An arginine on a loop of the target, an HPr domain-containing protein from Rhodospirillales, offered a binder both a positive charge and backbone hydrogen bonding. The site also included helices bearing charged and hydrophobic side chains.

Target sequence: MSALSPAAAPCLSEAQPSTPVSGDSNGPDAGSVARRDVEIINRRGLHARAAAKFVKTAEVFQAEISVSHRGQSVSGRSIMGLMMLAAGPGSTIALEASGPEAAPALEALAALVADRFHETD

Starting nanobody (VHH) sequence: EVQLVESGGGLVQPGGSLTLSCAASGFISGIDMIAWYRQAPGKKRELVAFIMSGGRTDYMDSVKGRFTISRDNAKNSVYLQMNSLRAEDTAVYYCAAKDFDRDRESWGQGTLVTVSS

Modelled complex:
Amino acid sequence: MSALSPAAAPCLSEAQPSTPVSGDSNGPDAGSVARRDVEIINRRGLHARAAAKFVKTAEVFQAEISVSHRGQSVSGRSIMGLMMLAAGPGSTIALEASGPEAAPALEALAALVADRFHETD
Amino acid sequence: EVQLVESGGGLVQPGGSLTLSCAASGFISGIDMIAWYRQAPGKKRELVAFIMSGGRTDYMDSVKGRFTISRDNAKNSVYLQMNSLRAEDTAVYYCAAKDFDRDRESWGQGTLVTVSS
């Protein structure tokens, strides 16, 4: 048993995760769309300074970012657009990203929002 | 405690240019953003452009590529260069300084820009 490189278990594991063809192989890395809802928890919400930090975080990734609130969608690279969403504390905003770094972009942005945009209200 | 005075408004023909100035005096520590707003008669005031304390800027879509906001820290002044002016740019333009930590804002009295042939 232990002399075998655990072929039985790895074979089962390797056979299953190797074929996620959703969106094809160009897919999540190059052109996939990723989505994530996040709750605004900082006291001032998505005001101009928070929006500036959002844009600064987003711009380091090769990803197109869209942010939606109450039926309005804006570019995640527009401080003006983000402010116009008027997302206050307790609001949920929908993040959408596409492009080669969509997934890591959403992870970084979600972390920023969860960390209250680095504000110490 | 921050006092703002706008200047540079006037009458200009379509396609023309104007530079608006916003001179700040008094206590300016803690200001996060200086912004230009405009209000045409019978319309709601709208945010046109702003500059953050860190230097980042943004603009409303209809003025991108035509308007440029800049800051001169030595003069405690912010400028709005307006090029390729159109009739729809006619408004009273206001400068505002915002301190987000103290939830305070100061407004100037406005300067009128009229774009007409």

All structures and effects on binding were computed, and none was tested by experiment. Residues were numbered sequentially along each chain, without an antibody scheme. Each variant was built on and compared with the baseline, the best design so far, and its edits were carried forward only if it became the new baseline.

## Variant 1

The edits were Asp32 to Glu, Met33 to Ile, Tyr59 to Ile and Phe100 to Ser. By the model, this variant was less likely to bind than the starting design.

Originally, Asp32 in CDR1 formed a salt bridge with target Arg49, and Met33 rested on target Ala48. Phe100 in CDR3 covered the target's His47, Ala48 and Arg49, while Tyr59 in CDR2 grazed its Met80. The variant could not be placed reliably, so the missing aromatic ring was only one possible cause.

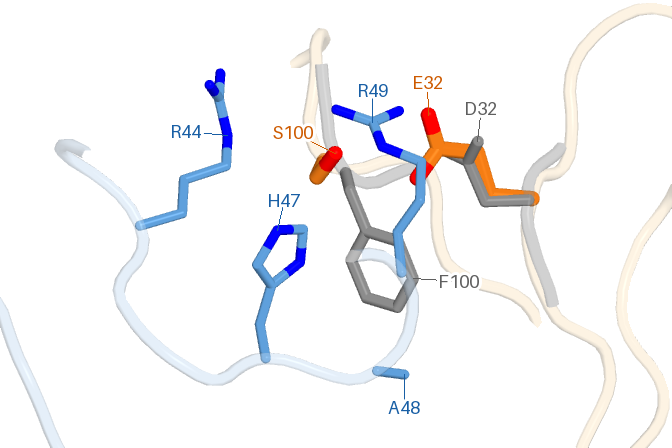
Phe100 to Ser and Asp32 to Glu on the earlier pose, with old side chains gray, new ones orange, and target Arg44, His47, Ala48 and Arg49 blue. Throughout, dashed lines are the polar contacts of just the one model drawn; a bond that most other predictions lack is treated as absent in the text.

## Variant 2

In CDR3, Lys98 to Tyr was paired with Glu105 to Asp. The model judged binding more likely, and this became the baseline.

Neither old residue had a consistent contact. Tyr98 now lay against target Ala48, and Asp105 formed a salt bridge with target Arg44. A ring over a small nonpolar side chain and a carboxylate beside arginine were both plausible gains. The binder also shifted: among other changes, Phe100 reached target Ala52, and Asp32 lost its bridge to target Arg49.

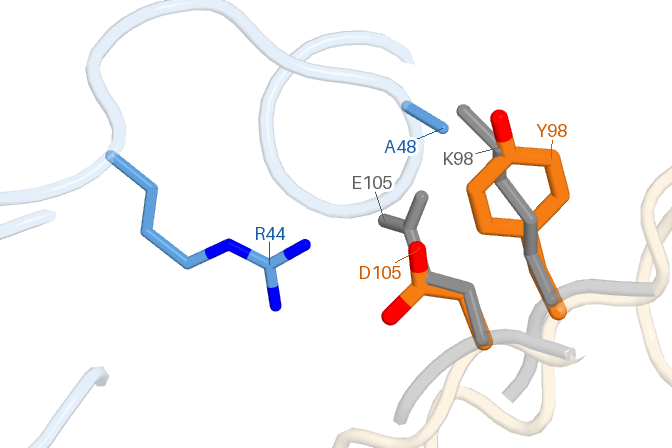
Lys98 to Tyr and Glu105 to Asp on the new pose, with target Arg44 and Ala48.

## Variant 3

Arg56 to Leu in CDR2 and Asp105 to Leu in CDR3 made binding much less likely, by the model.

In the baseline, Arg56 paired with target Glu59, and Asp105 with target Arg44. Leucine could supply neither salt bridge, a probable reason for the decline, although no dependable pose emerged.

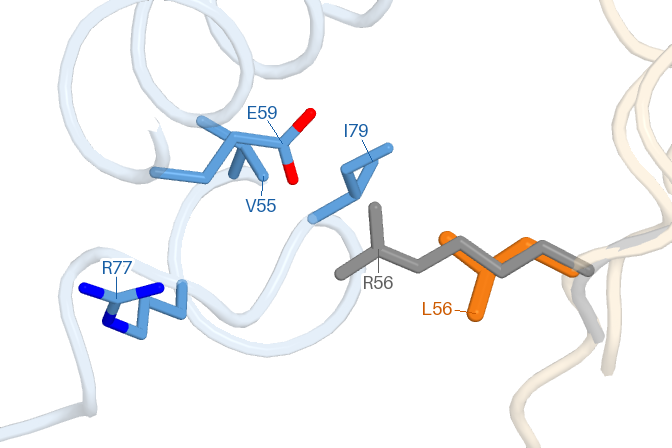
Arg56 to Leu on the earlier pose, with target Glu59 and Ile79.

## Variant 4

Gly30 to Ser in CDR1 accompanied Asp103 to Asn in CDR3. Predicted to be more likely to bind, this variant replaced the baseline.

Position 30 made no lasting contact in either form. Asp103 had formed salt bridges with target Arg44 and Arg49, whereas Asn103 made a backbone hydrogen bond to Arg44. Those bridges were apparently dispensable, though the contacts alone did not explain the gain.

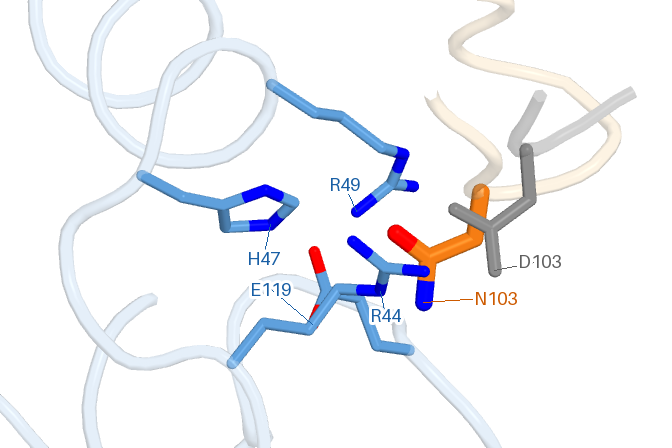
Asp103 to Asn, with target Arg44, Arg49 and Glu119.

## Variant 5

This variant combined Gly54 to Asp and Thr57 to Ser in CDR2 with Asn103 to Asp and Asp105 to Glu. It was less likely to bind, by the model.

Asp103 regained a bridge to target Arg44 but sat near the target's Glu119 and Asp121, suggesting that repulsion outweighed the attraction. Glu105 kept the bridge to Arg44, Asp54 brushed target Lys56, and Ser57 had no stable contact.

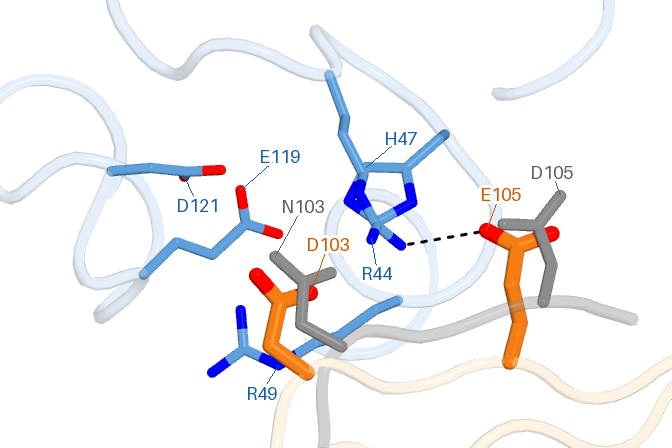
Asn103 to Asp and Asp105 to Glu, with target Arg44, Glu119 and Asp121.

## Variant 6

CDR3 received Tyr98 to Phe, Asn103 to Asp, Arg104 to Glu and Asp105 to Glu. The predicted likelihood of binding fell sharply.

Phe98 still met target Ala48, and Glu105 still paired with target Arg44. Asp103 bridged to target Arg49 but approached target Glu119. Although Glu104 held no contact, its charge reversal may have compounded the repulsion.

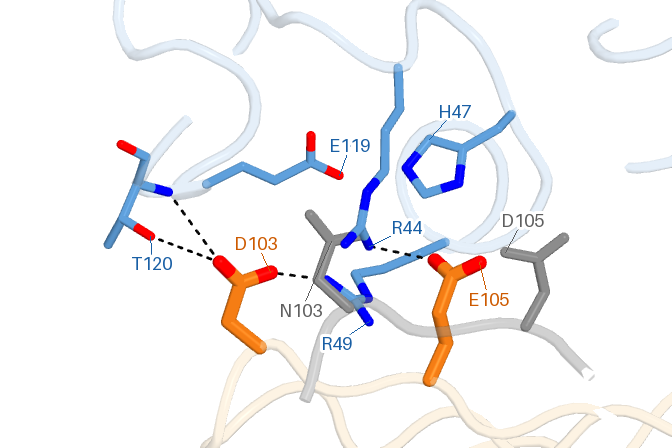
Asn103 to Asp and Asp105 to Glu, with target Arg44, Arg49 and Glu119.

## Variant 7

The edits were Ile34 to Thr in CDR1, Thr57 to Ser and Tyr59 to Phe in CDR2, and Arg104 to Ser in CDR3. The model found this variant more likely to bind, making it the baseline.

The contacts gave no clear reason. Before and after, positions 34 and 57 lacked stable contacts, while 59 and 104 only skimmed target Met80 and Arg44, respectively. In this baseline, Asn103 kept its backbone hydrogen bond to Arg44, lay against target Glu119 and hydrogen-bonded to target Asp121.

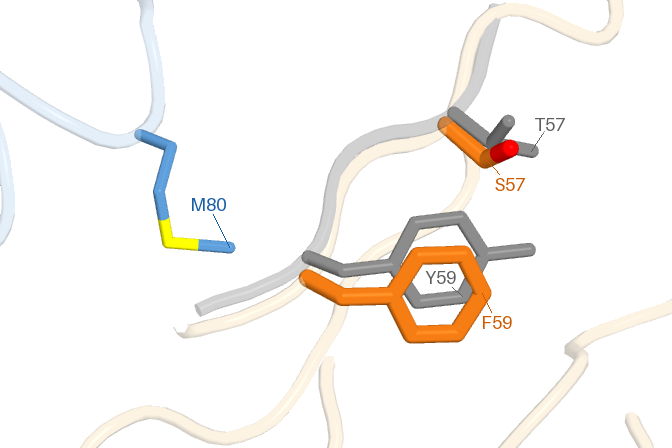
Tyr59 to Phe and Thr57 to Ser, with target Met80.

## Variant 8

Ser57 to Thr, Asn103 to Asp, Ser104 to Arg and Asp105 to Glu left the binder far less likely to bind, by the model.

Asp103 paired with target Arg44, but lost the hydrogen bond to target Asp121 and brought negative charge near target Glu119. Contacts at the other edited positions changed little, which pointed toward 103.

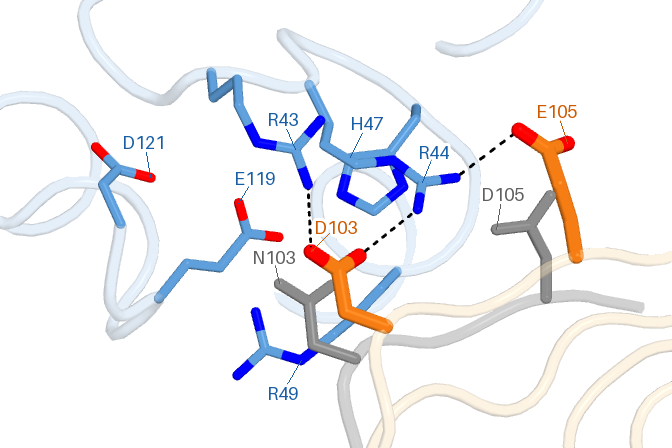
Asn103 to Asp and Asp105 to Glu, with target Arg44, Glu119 and Asp121.

## Variant 9

With Asn103 to Asp and Ser104 to Ile, binding was predicted to be much less likely.

Asp103 bridged to target Arg44 and Arg49, and Ile104 made a backbone hydrogen bond to Arg49. However, the contacts with target Glu119 and Asp121 disappeared. The binder also moved, taking Met33 off target Ala48 and Met83, and Phe100 off Ala48. The new polar contacts apparently could not offset these losses.

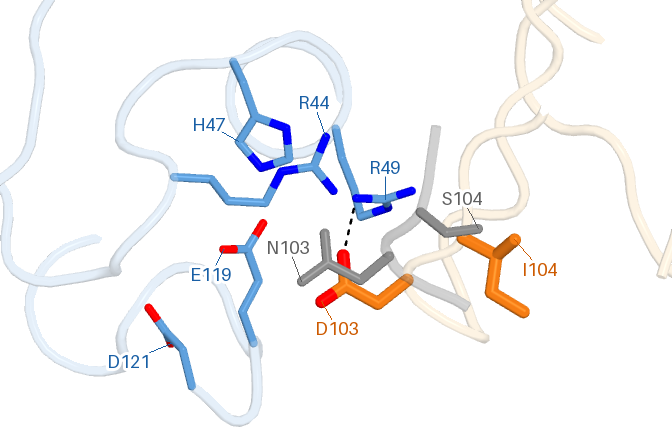
Asn103 to Asp and Ser104 to Ile, with target Arg44 and Arg49.

## Variant 10

Asn103 to Asp next came with Ser104 to Leu. The model rated this pair far less likely to bind.

In a shifted pose, Asp103 engaged the target's Arg44, Arg49 and Thr120 backbone, yet lay near its Glu119 and Asp121. Leu104 found no regular partner. Even a well-connected carboxylate seemed poorly suited to these acidic neighbors.

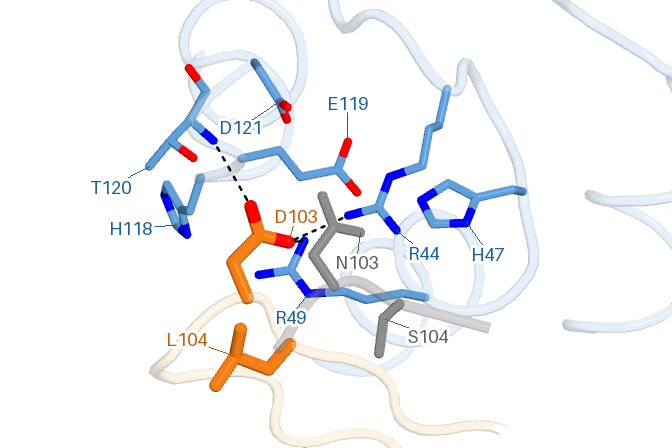
Asn103 to Asp and Ser104 to Leu, with target Arg44, Arg49, Glu119, Thr120 and Asp121.

## Variant 11

Gly54 to Asp, Asn103 to Asp, Ser104 to Leu and Asp105 to Glu together lowered the modeled likelihood of binding.

Asp103 and Glu105 both paired with target Arg44, but Asp103 again faced target Glu119 and Asp121. Asp54 and Leu104 made no persistent contacts. Why the penalty was smaller than in variant 10 remained unclear.

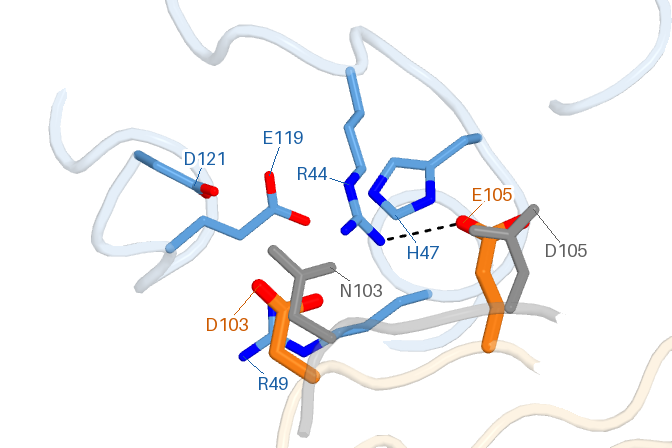
Asn103 to Asp and Asp105 to Glu, with target Arg44, Glu119 and Asp121.

## Variant 12

Phe59 to Tyr and Asn103 to Asp restored two starting residues. By the model, binding became much less likely.

Either ring at 59 only grazed target Met80. Asp103 rested on target Arg49, close to target Glu119 and without asparagine's hydrogen bonds, making it the likelier cause.

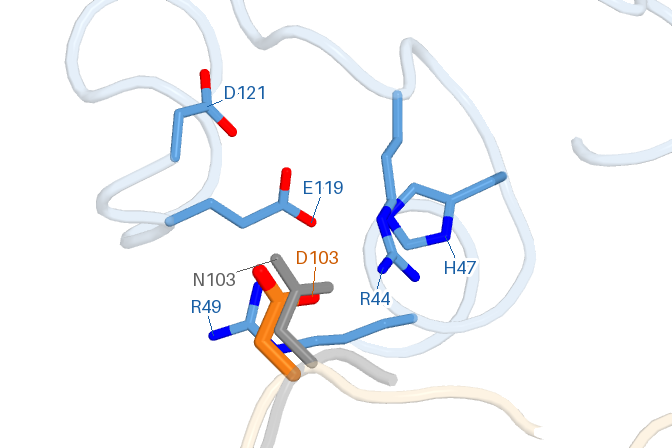
Asn103 to Asp, with target Arg49, Glu119 and Asp121.

## Variant 13

A variant carrying just Asn103 to Asp and Asp105 to Glu was less likely to bind, according to the model.

Both new residues formed salt bridges with target Arg44, and the backbone hydrogen bond from 103 survived. Unlike asparagine's amide, however, the carboxylate could not donate a hydrogen bond to target Asp121, and probably repelled both it and target Glu119.

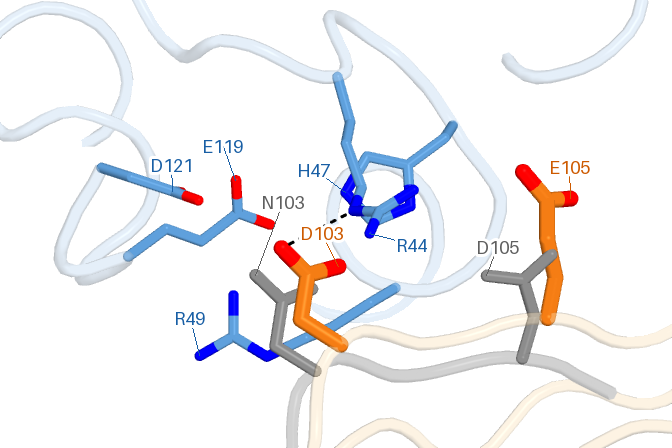
Asn103 to Asp and Asp105 to Glu, with target Arg44, Glu119 and Asp121.

## Variant 14

Phe50 to Thr in CDR2 was combined with Tyr98 to Phe. The modeled chance of binding dropped steeply.

Phe50 had covered target Ile79 and Met80, whereas the smaller threonine scarcely reached Ile79. As the binder shifted, positions 98 and 100 left target Ala48, and Met33 moved from target Met83 to Ala52. Phe98 had retained its Ala48 contact in variant 6, so the lost ring at 50 was the more plausible trigger.

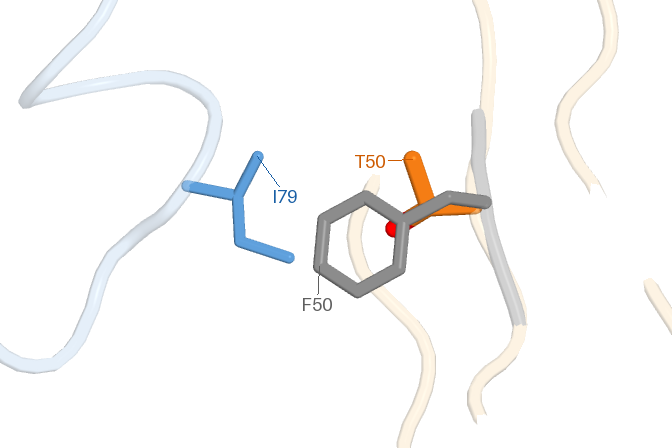
Phe50 to Thr on the new pose, with target Ile79.

## Variant 15

The edits were Gly54 to Ser, Phe59 to Tyr, Asn103 to Asp and Asp105 to Glu. The result was far less likely to bind, by the model.

Although the pose moved, contacts at 54, 59 and 105 were unchanged. Asp103 engaged target Arg44 and Arg49 but lost the bond to target Asp121 and lay near target Glu119, again suggesting a charge mismatch.

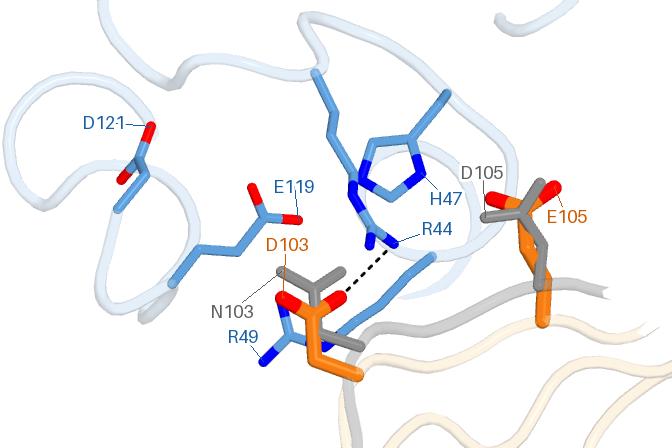
Asn103 to Asp and Asp105 to Glu, with target Arg44, Arg49 and Glu119.

## Variant 16

After Met33 to Ser and Phe100 to Tyr, the model considered binding much less likely.

Met33 had lain against target Ala48 and Met83, and Phe100 against target Ala48, Arg49 and Ala52. Serine offered less nonpolar surface, and tyrosine's hydroxyl may have been hard to accommodate. Without a reliable pose, neither explanation could be checked.

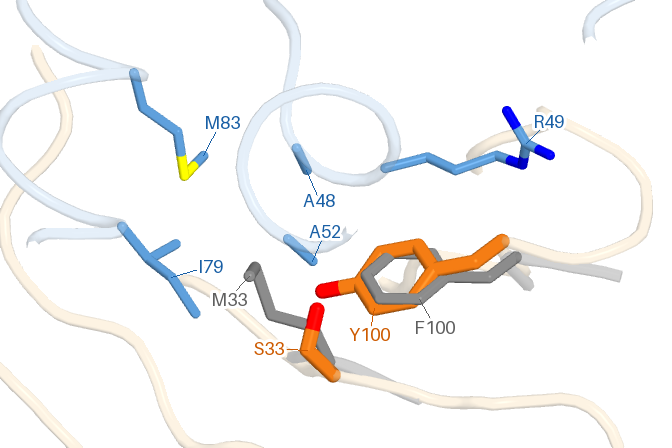
Phe100 to Tyr and Met33 to Ser on the earlier pose, with target Ala48, Arg49, Ala52 and Met83.

## Variant 17

Phe59 to Tyr, Tyr98 to Phe, Asn103 to Asp and Ser104 to Glu greatly reduced the predicted likelihood of binding.

The rings kept their contacts, and Glu104 had no stable partner. Asp103 lost asparagine's hydrogen bonds and sat near target Glu119 with no compensating salt bridge. A shift also separated Met33 from target Met83, possibly adding to the cost.

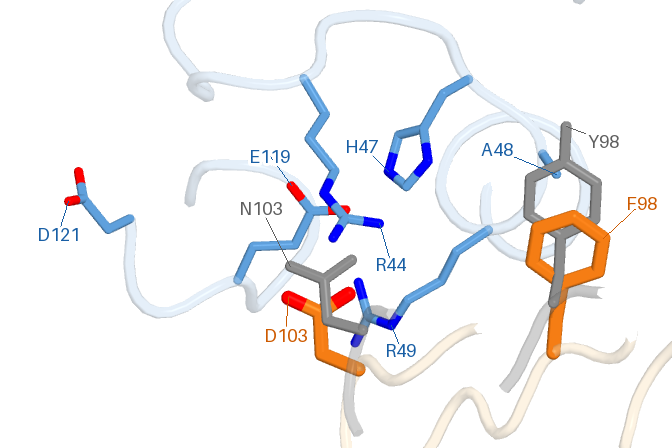
Asn103 to Asp and Tyr98 to Phe, with target Ala48, Glu119 and Asp121.

## Variant 18

CDR2 received Phe50 to Gln and Arg56 to Tyr. By the model, this variant was far less likely to bind.

Its placement was uncertain. Polar glutamine was presumably a poor substitute for the ring on target Ile79 and Met80, and tyrosine could not reproduce the salt bridge to target Glu59.

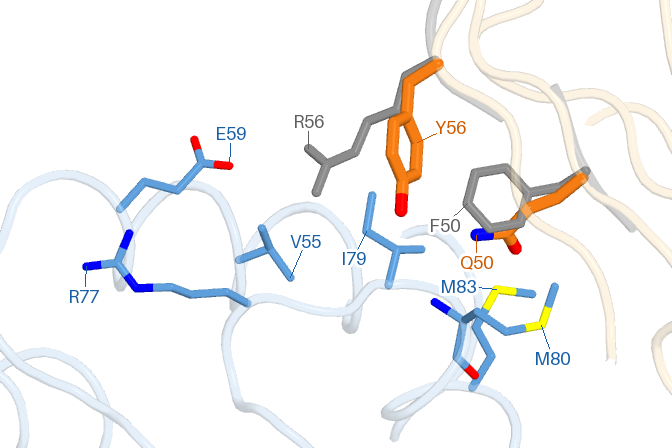
Arg56 to Tyr and Phe50 to Gln on the earlier pose, with target Glu59, Ile79 and Met80.

## What the predictions favored

Variant 7 was the best design, predicted to be far more likely to bind than the start, with moderate confidence in its modeled interface. It carried Gly30 to Ser, Ile34 to Thr, Thr57 to Ser, Tyr59 to Phe, Lys98 to Tyr, Asp103 to Asn, Arg104 to Ser and Glu105 to Asp.

Final sequence: EVQLVESGGGLVQPGGSLTLSCAASGFISSIDMTAWYRQAPGKKRELVAFIMSGGRSDFMDSVKGRFTISRDNAKNSVYLQMNSLRAEDTAVYYCAAYDFDRNSDSWGQGTLVTVSS

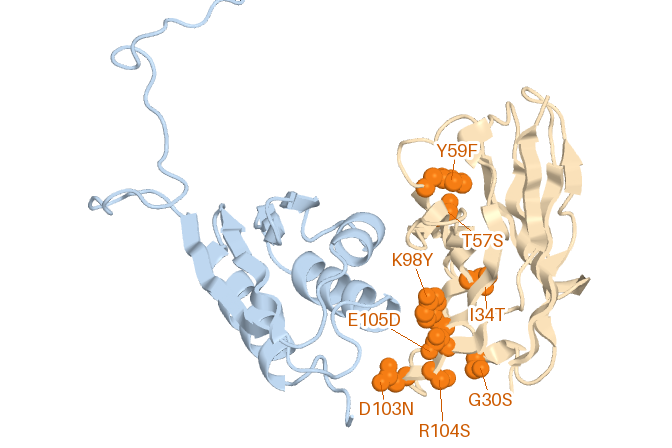
The final complex, with the target pale blue, the binder pale orange and side chains that differ from the start as orange spheres.

The predictions favored large nonpolar or aromatic side chains against the target's helices: binder Met33, Tyr98 and Phe100 around Ala48, and binder Phe50 and framework Leu47 across Ile79, Met80 and Met83. Binder Asp58 also rested on Met80. Complementary charges accompanied this packing, with Arg56 facing target Glu59 and Asp105 facing target Arg44. At 103, the preference was for a neutral amide able to hydrogen-bond among mixed charges.

Because edits always came in groups, each preference remained an inference. The model disfavored variants that made 33, 50 or 100 smaller or more polar, or removed the charges at 56 and 105. Its most repeated warning was against aspartate at 103, where reaching the target's arginines usually also meant approaching its Glu119, and often its Asp121.